# Minibinder design against 4-oxalocrotonate tautomerase

The target is 4-oxalocrotonate tautomerase from Paracoccaceae.

Target sequence: MPFIEICDFGGPLAARKAAARDGSEALVQAFGISPDIITCYFHDSTDGYAHAGKFGDSADKMRIFVRIHAFRRETGVQNQAAMLLTKAFEAAYQLPRENIAVYFVEREMADAYHGGISASDANSREDAHI

Starting binder: GRITLSNEELLELAQERMQALADAFFAEHPVSADMPDEEKDAIMAEYRAEIRALFEEIQEEYQAINPSFKLTDEIFFNQ

In silico complex, binder last:
């Protein structure tokens, strides 16, 4: 963790590659973490999109919806992450920044599990093996 | 004694130190989306080495304070 989830309505592969790379680098810079622990997932939303009461082609340009799952950070750190992510996605998708929506989902270490082990337990010597 | 801080307290201190390294590093080596990929890769490779060295230093230092402490980059990825 962290995770980056992106809804880009089947965005082109080149845009996805740039978004994953530059989005990960934005989190490294803002959160002071290793780049080796960041995962980026893409979701297709090709079946429908609505904004301001308009559906599909009548909804103007689609918003890129981004969720960042991460352990708690101070508001100032989150502000920096949001700014850097928005710049990265604006460039990757060639969309104005108002089309980039970033939401942070604060996760507790006790609630995040990999391989059946919580993040809280993984940071203890008693739980250091698989 | 040196066993006065919980694992949670030591993790918060570790995160603060890693954040400080990142802030100083990227202030000196700024990265932008319009840089050549090769240049971004080189900067990230240097950062990766520095953050790993700090990670190992913190783990050794804090295990002397609390023997049950462990810091791992792989909390969510097994090797």
């Amino acid at each position: 963790m962290p995770f980056i989830e992106i809804c880009d309505f089947g965005g082109p592969l080149a845009a996805r590659k740039a978004a994953a790379r530059d989005g990960s680098e934005a989190l490294v810079q803002a959160f002071g973490i290793s780049p080796d622990i960041i995962t980026c997932y893409f979701h297709d939303s090709t079946d429908g999109y609505a904004h301001a009461g308009k559906f599909g082609d009548s909804a103007d340009k689609m918003r890129i919806f981004v969720r960042i799952h991460a352990f708690r950070r101070e508001t100032g750190v989150q502000n920096q992450a949001a700014m850097l992510l928005t710049k990265a996605f604006e460039a990757a998708y060639q969309l104005p920044r108002e089309n980039i929506a970033v939401y942070f989902v604060e996760r507790e270490m006790a609630d995040a599990y990999h391989g059946g082990i919580s993040a809280s337990d993984a940071n203890s010597r008693e739980d250091a093996h698989i | 004694g040196r066993i006065t801080l919980s694992n949670e307290e030591l993790l918060e201190l570790a995160q603060e130190r890693m954040q400080a390294l990142a802030d100083a590093f990227f202030a000196e080596h700024p990265v932008s989306a319009d840089m050549p990929d090769e240049e971004k890769d080189a900067i990230m490779a240097e950062y990766r080495a520095e953050i790993r060295a700090l990670f190992e230093e913190i783990q050794e230092e804090y295990q002397a304070i609390n023997p049950s402490f462990k810091l791992t980059d792989e909390i969510f990825f097994n090797q």

All structures here are computed, and every effect on binding is a prediction, not a measurement.

## Round 1: N7→Y, I75→H, F76→V

With N7→Y, I75→H and F76→V, predicted affinity is lower than for the starting binder, which remains the reference. Y7 in helix 1 hydrogen-bonds to target N123, but binder K70 loses its backbone hydrogen bond and packing there. In helix 3, H75 gives up the isoleucine's contact with target A119 and, like V76, only grazes target I37. These losses may outweigh the new bond.

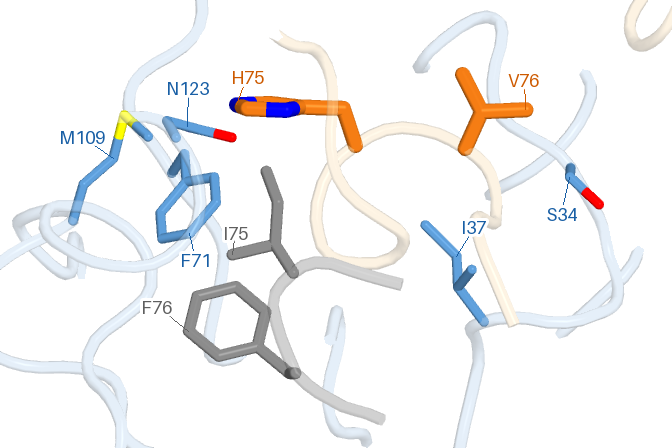
I75→H and F76→V with target S34, I37 and F71, showing old side chains in gray, new ones in orange and target residues in blue. Here and below, any dashes link polar atoms that lie close in one sampled model; the text counts only contacts that most of the models share.

## Round 2: I75→A, F76→G

I75→A and F76→G leave predicted affinity about the same and are not kept. Binder F76 had no stable contact to lose, while A75 drops the packing on target A119. Neither original side chain seems essential.

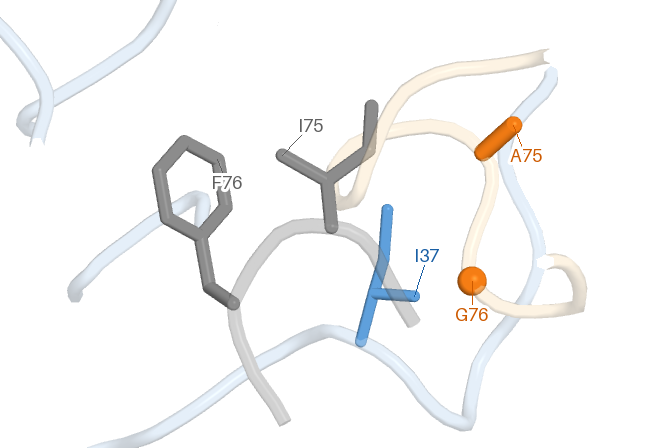
I75→A and F76→G beside target I37.

## Round 3: L11→A, D37→W, M44→K

Predicted binding is far weaker with L11→A, D37→W and M44→K, so all are discarded. No reliable pose emerges. In the reference, binder L11 lies against target M109 and N123, D37 forms a salt bridge with target R21, and M44 rests on target E25 and V28. Lost nonpolar surface and a lost charge pair could both contribute.

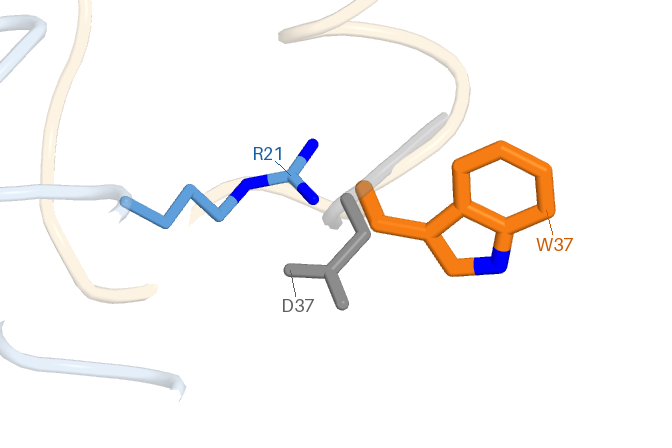
D37→W with target R21, overlaid on the reference pose.

## Round 4: A22→Y, K40→D, M44→H

The variant with A22→Y, K40→D and M44→H is predicted to bind far more weakly and is dropped. Its placement is uncertain, so explanations are tentative. Binder A22 sits against target G32, where tyrosine may not fit. In helix 2, D40 puts an acid where lysine paired with target D22, and H44 brings a polar ring toward target V28.

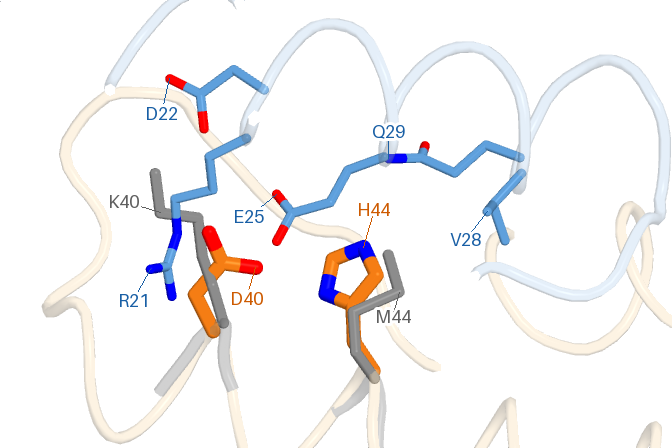
M44→H and K40→D with target D22, E25 and V28, overlaid on the reference pose.

## Round 5: F26→Y, Y47→Q, K70→E

F26→Y, Y47→Q and K70→E make the modelled interaction much weaker, and the reference stands. The model cannot settle on a pose. Binder F26 had contacted target V28 and Q29, and K70 target N123 and S124. Binder Y47 had covered target V28, I33 and P35, a nonpolar patch that glutamine probably suits poorly.

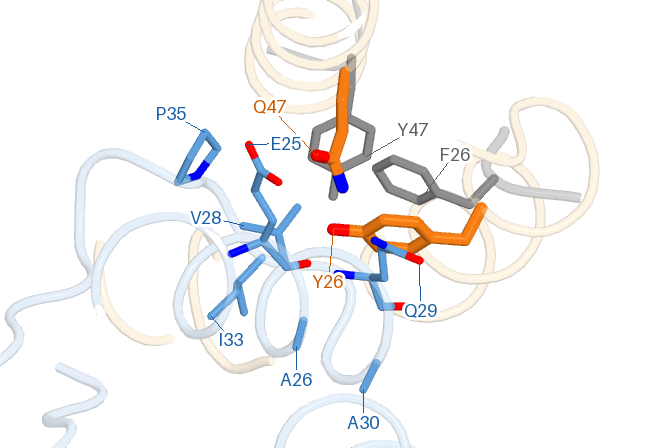
Y47→Q and F26→Y with target V28, Q29, I33 and P35, overlaid on the reference pose.

## Round 6: D23→E, K40→R, I51→L, E74→Y

Predicted affinity increases with D23→E, K40→R, I51→L and E74→Y, and this becomes the reference. Binder Y74 reaches target F71, H114 and A119, where glutamate had no lasting contact. L51 settles against target I33 and S34. R40 pairs with target E25 and lies along target R21 despite their like charges, while E23 makes no persistent contact. Added packing plausibly helps, though no single change can take the credit.

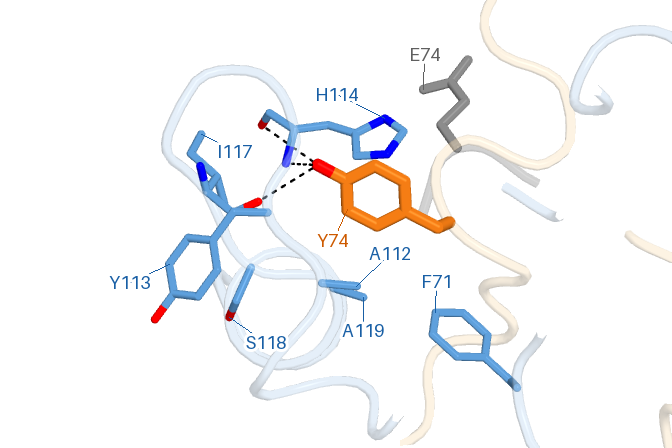
E74→Y with target F71, H114 and A119.

## Round 7: M18→G, F69→Y

M18→G and F69→Y give stronger predicted binding, and both carry forward. Their own contacts explain little: binder G18 only brushes target G32, as methionine did, and Y69 in the loop just reaches target A122. The pose shifts, however, letting binder N7 hydrogen-bond to the backbone of target S120 and L11 meet target F71 and M109. The benefit may be indirect.

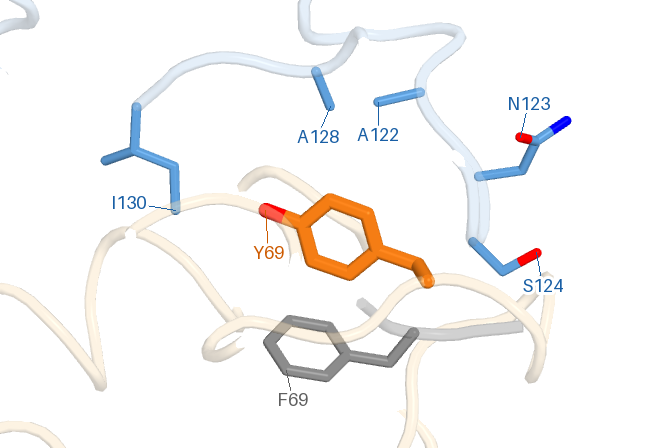
F69→Y with target A122, N123 and A128.

## Round 8: F55→Y, I75→L, F76→Y

With F55→Y, I75→L and F76→Y, the binder is predicted to bind more tightly and becomes the reference. Binder F76 only skimmed target S34, whereas Y76 packs against and hydrogen-bonds to both S34 and D36, polar residues that suit a hydroxyl. Y55 and L75 hardly engage the target. Binder Y69 also gains contact with target A128 and H129, and Y74 bonds to the backbone of target A119. Y76 is a likely contributor, but is not tested alone.

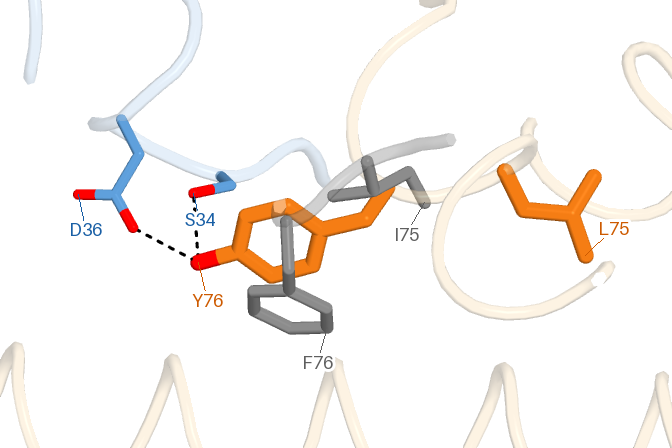
F76→Y and I75→L with target S34 and D36.

## Round 9: L11→N, Y69→F, Y74→E

Predicted affinity decreases with L11→N, Y69→F and Y74→E, which are rejected. The pose moves and none of the new residues holds a contact. Binder L11 had touched target M109, Y69 had covered target A122, N123, A128 and H129, and Y74 had bonded to target A119. A new salt bridge from binder D73 to target R73 apparently does not compensate.

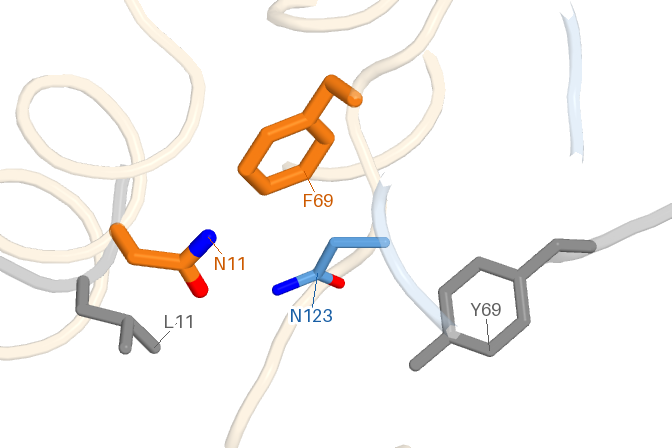
Y69→F and L11→N with target N123.

## Round 10: F26→L, R40→E, D41→E

The modelled interaction gets far weaker with F26→L, R40→E and D41→E, so none is kept. Binder E40 pairs with target R21, but faces the like charge of target E25 and forfeits arginine's bridges to D22 and E25. E41 loses aspartate's bridge to R21, suggesting that length matters as well as charge. L26 retains target Q29 but not V28.

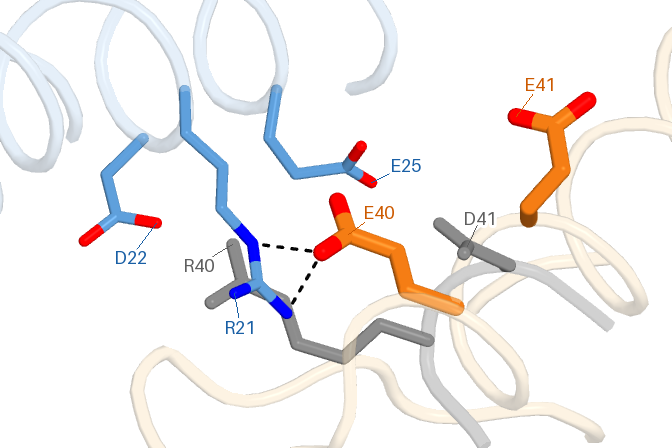
R40→E and D41→E with target R21, D22 and E25.

## Round 11: D37→M, Y47→R

After D37→M and Y47→R, predicted binding is much weaker, and the reference is unchanged. No dependable pose is found. Methionine cannot replace binder D37's salt bridge to target R21, and arginine brings charge to where binder Y47 lay on target V28 and I33. Either could be responsible.

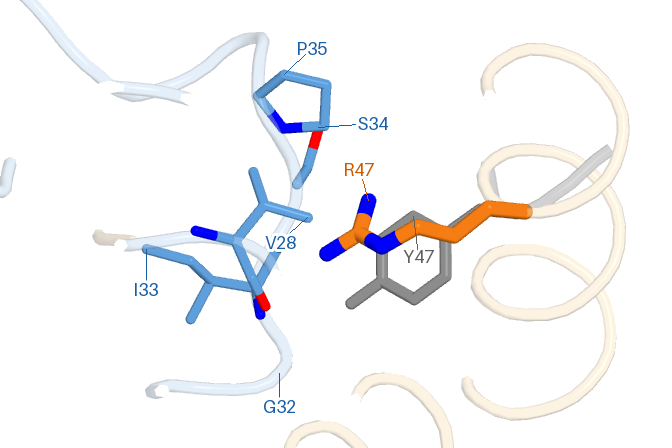
Y47→R with target V28, G32 and I33, overlaid on the reference pose.

## Round 12: L11→F, Y47→I, Q79→P

L11→F, Y47→I and Q79→P make predicted affinity far lower and are set aside. In a shifted pose, binder F11 adds contact with target F71. I47 keeps target V28 but loses the packing on I33 and the hydrogen bonds to the G32 and I33 backbone. At the binder's tail, P79 gives up glutamine's contacts with target I33, I37 and R73. Thinner coverage of I33 may be part of the cost.

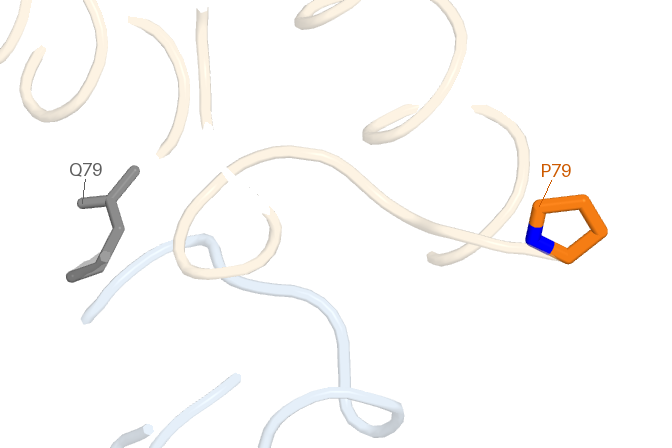
Q79→P, with no target residue near enough to be drawn.

## Round 13: E8→S, F26→A, N66→G

Predicted binding is essentially unchanged by E8→S, F26→A and N66→G, and the reference stays. Binder S8 and A26 only graze target M109 and Q29, respectively, and G66 loses asparagine's hold on target R125 and E126. New hydrogen bonds from binder S68 and Y69 to target N123 may offset this. Since alanine is tolerated here, losing the F26 ring seems unlikely to explain round 10 alone.

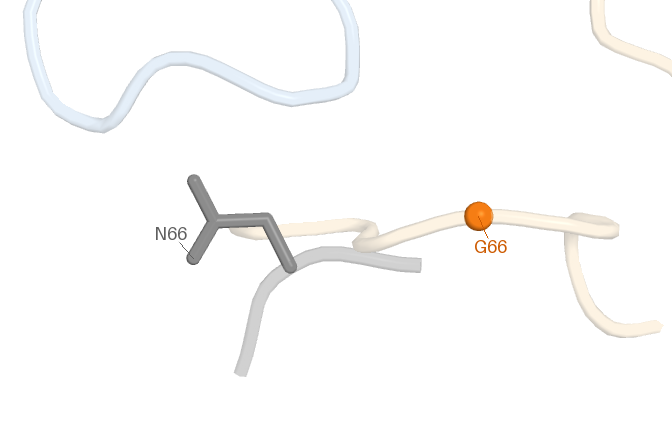
N66→G, with no target residue within drawing range.

## Round 14: E8→R, Q19→R, I65→R, N66→S

The binder carrying E8→R, Q19→R, I65→R and N66→S is predicted to bind much more weakly and is not retained. Its pose is unresolved. Arginines replace binder residues that contacted target M109 (E8), F31 and V77 (Q19), and S124 (I65). Bulky positive groups may suit these uncharged sites poorly, and S66 shortens the side chain that met target R125.

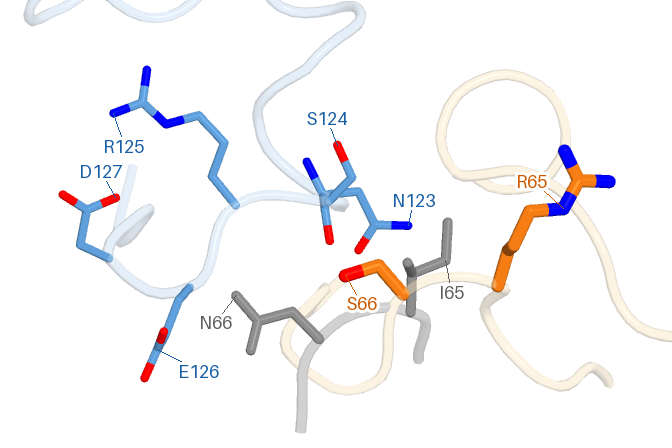
N66→S and I65→R with target S124, R125 and E126, overlaid on the reference pose.

## Round 15: R40→Y, R48→F, Y74→F, F77→L

With R40→Y, R48→F, Y74→F and F77→L, predicted affinity is much lower, and the changes are dropped. Binder Y40 and F48 still touch the target, but the arginines' salt bridges to target D22, E25 and D36 are gone. F74 loses tyrosine's bond to target A119 along with its packing, and L77 loosens phenylalanine's contact with target I37 and I130. Rings appear to be poor substitutes for these charge pairs, though the helix 3 losses may matter too.

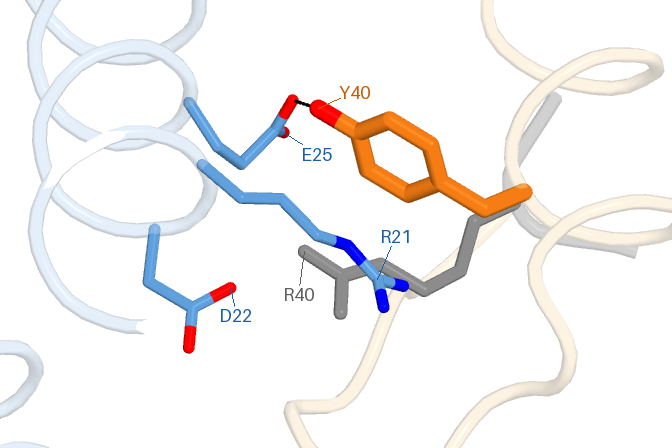
R40→Y with target R21, D22 and E25.

## Round 16: F26→Y, M44→F, Y47→L

F26→Y, M44→F and Y47→L yield far weaker predicted binding, leaving the reference in place. Binder F44 keeps methionine's contacts and adds target E25, while Y26 loses target V28. L47, like isoleucine earlier, holds V28 but loses target I33 and the backbone hydrogen bonds. Nonpolar character alone seems insufficient at binder position 47.

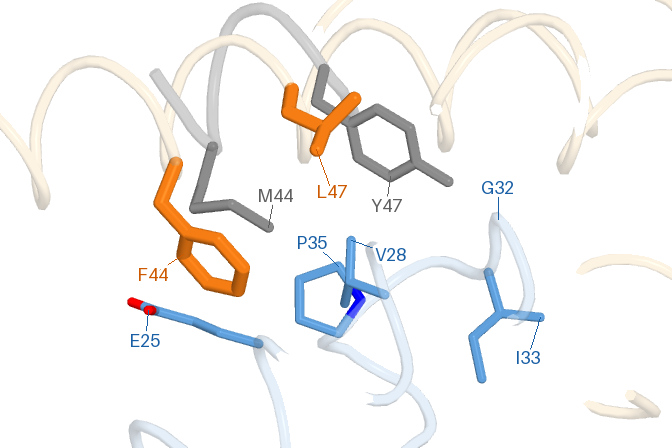
Y47→L and M44→F with target E25, V28, I33 and P35.

## Round 17: Y47→F, Y55→H, I65→V

Predicted affinity holds about level with Y47→F, Y55→H and I65→V, which are not adopted. Binder F47 lacks tyrosine's hydrogen bonds but lies against target V28 and G32. H55 and V65 make no stable contact. Set beside the glutamine, arginine, isoleucine and leucine variants, this suggests that the ring at position 47 matters more than the hydroxyl.

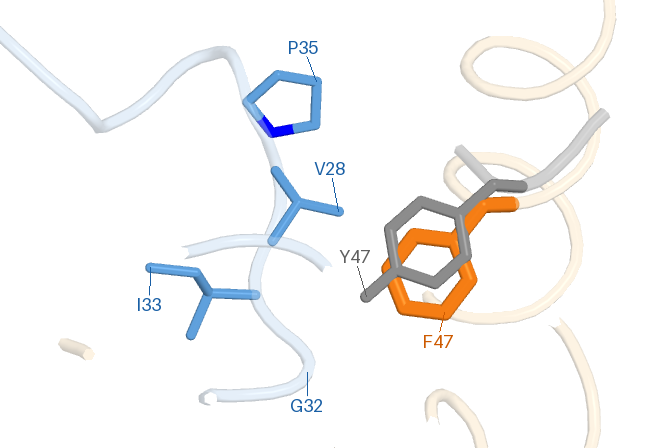
Y47→F with target V28, G32 and I33.

## Final design

The best design is the round 8 reference, carrying M18→G, D23→E, K40→R, I51→L, F55→Y, F69→Y, E74→Y, I75→L and F76→Y. Its predicted affinity is far higher than the starting binder's, and its interface is modelled with confidence.

Final binder: GRITLSNEELLELAQERGQALAEAFFAEHPVSADMPDEERDAIMAEYRAELRALYEEIQEEYQAINPSYKLTDYLYFNQ

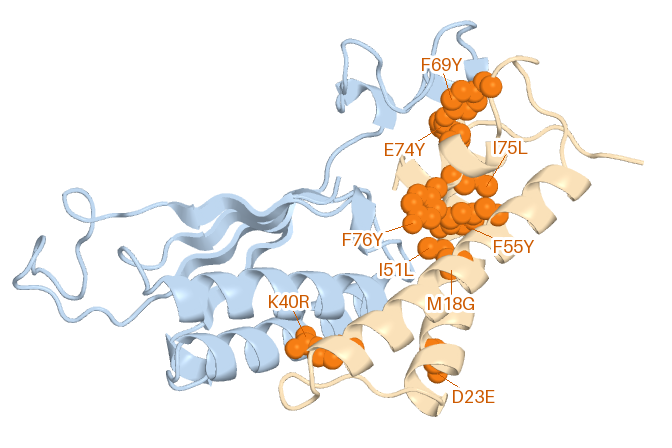
The final complex, with the target in pale blue, the binder in pale orange and side chains that differ from the start as orange spheres.

## What this target wants from a binder

Every round combines changes, so these preferences are inferred. In binder helix 2, the predictions favor an aromatic ring at 47 over target V28 and G32–I33, flanked by nonpolar M44 and L51. They also favor matched charges: aspartates at 37 and 41 for target R21, arginine at 40 for target D22 and E25, and arginine at 48 for target D36.

In the binder's loop and helix 3, they favor tyrosines: Y69 against target A122, N123, A128 and H129, Y74 bonding to the target A119 backbone, and Y76 bonding to target S34 and D36. Binder F77 adds nonpolar contact with target I37 and I130, as L11 does with target M109. Binder positions 8, 26, 55, 65, 66 and 75 tolerate smaller residues in the combinations tried.

The predictions disfavor combinations that remove the ring at binder position 47, reverse or erase the helix 2 charges, strip the hydroxyls from 69 and 74, or put arginines at 8, 19 and 65.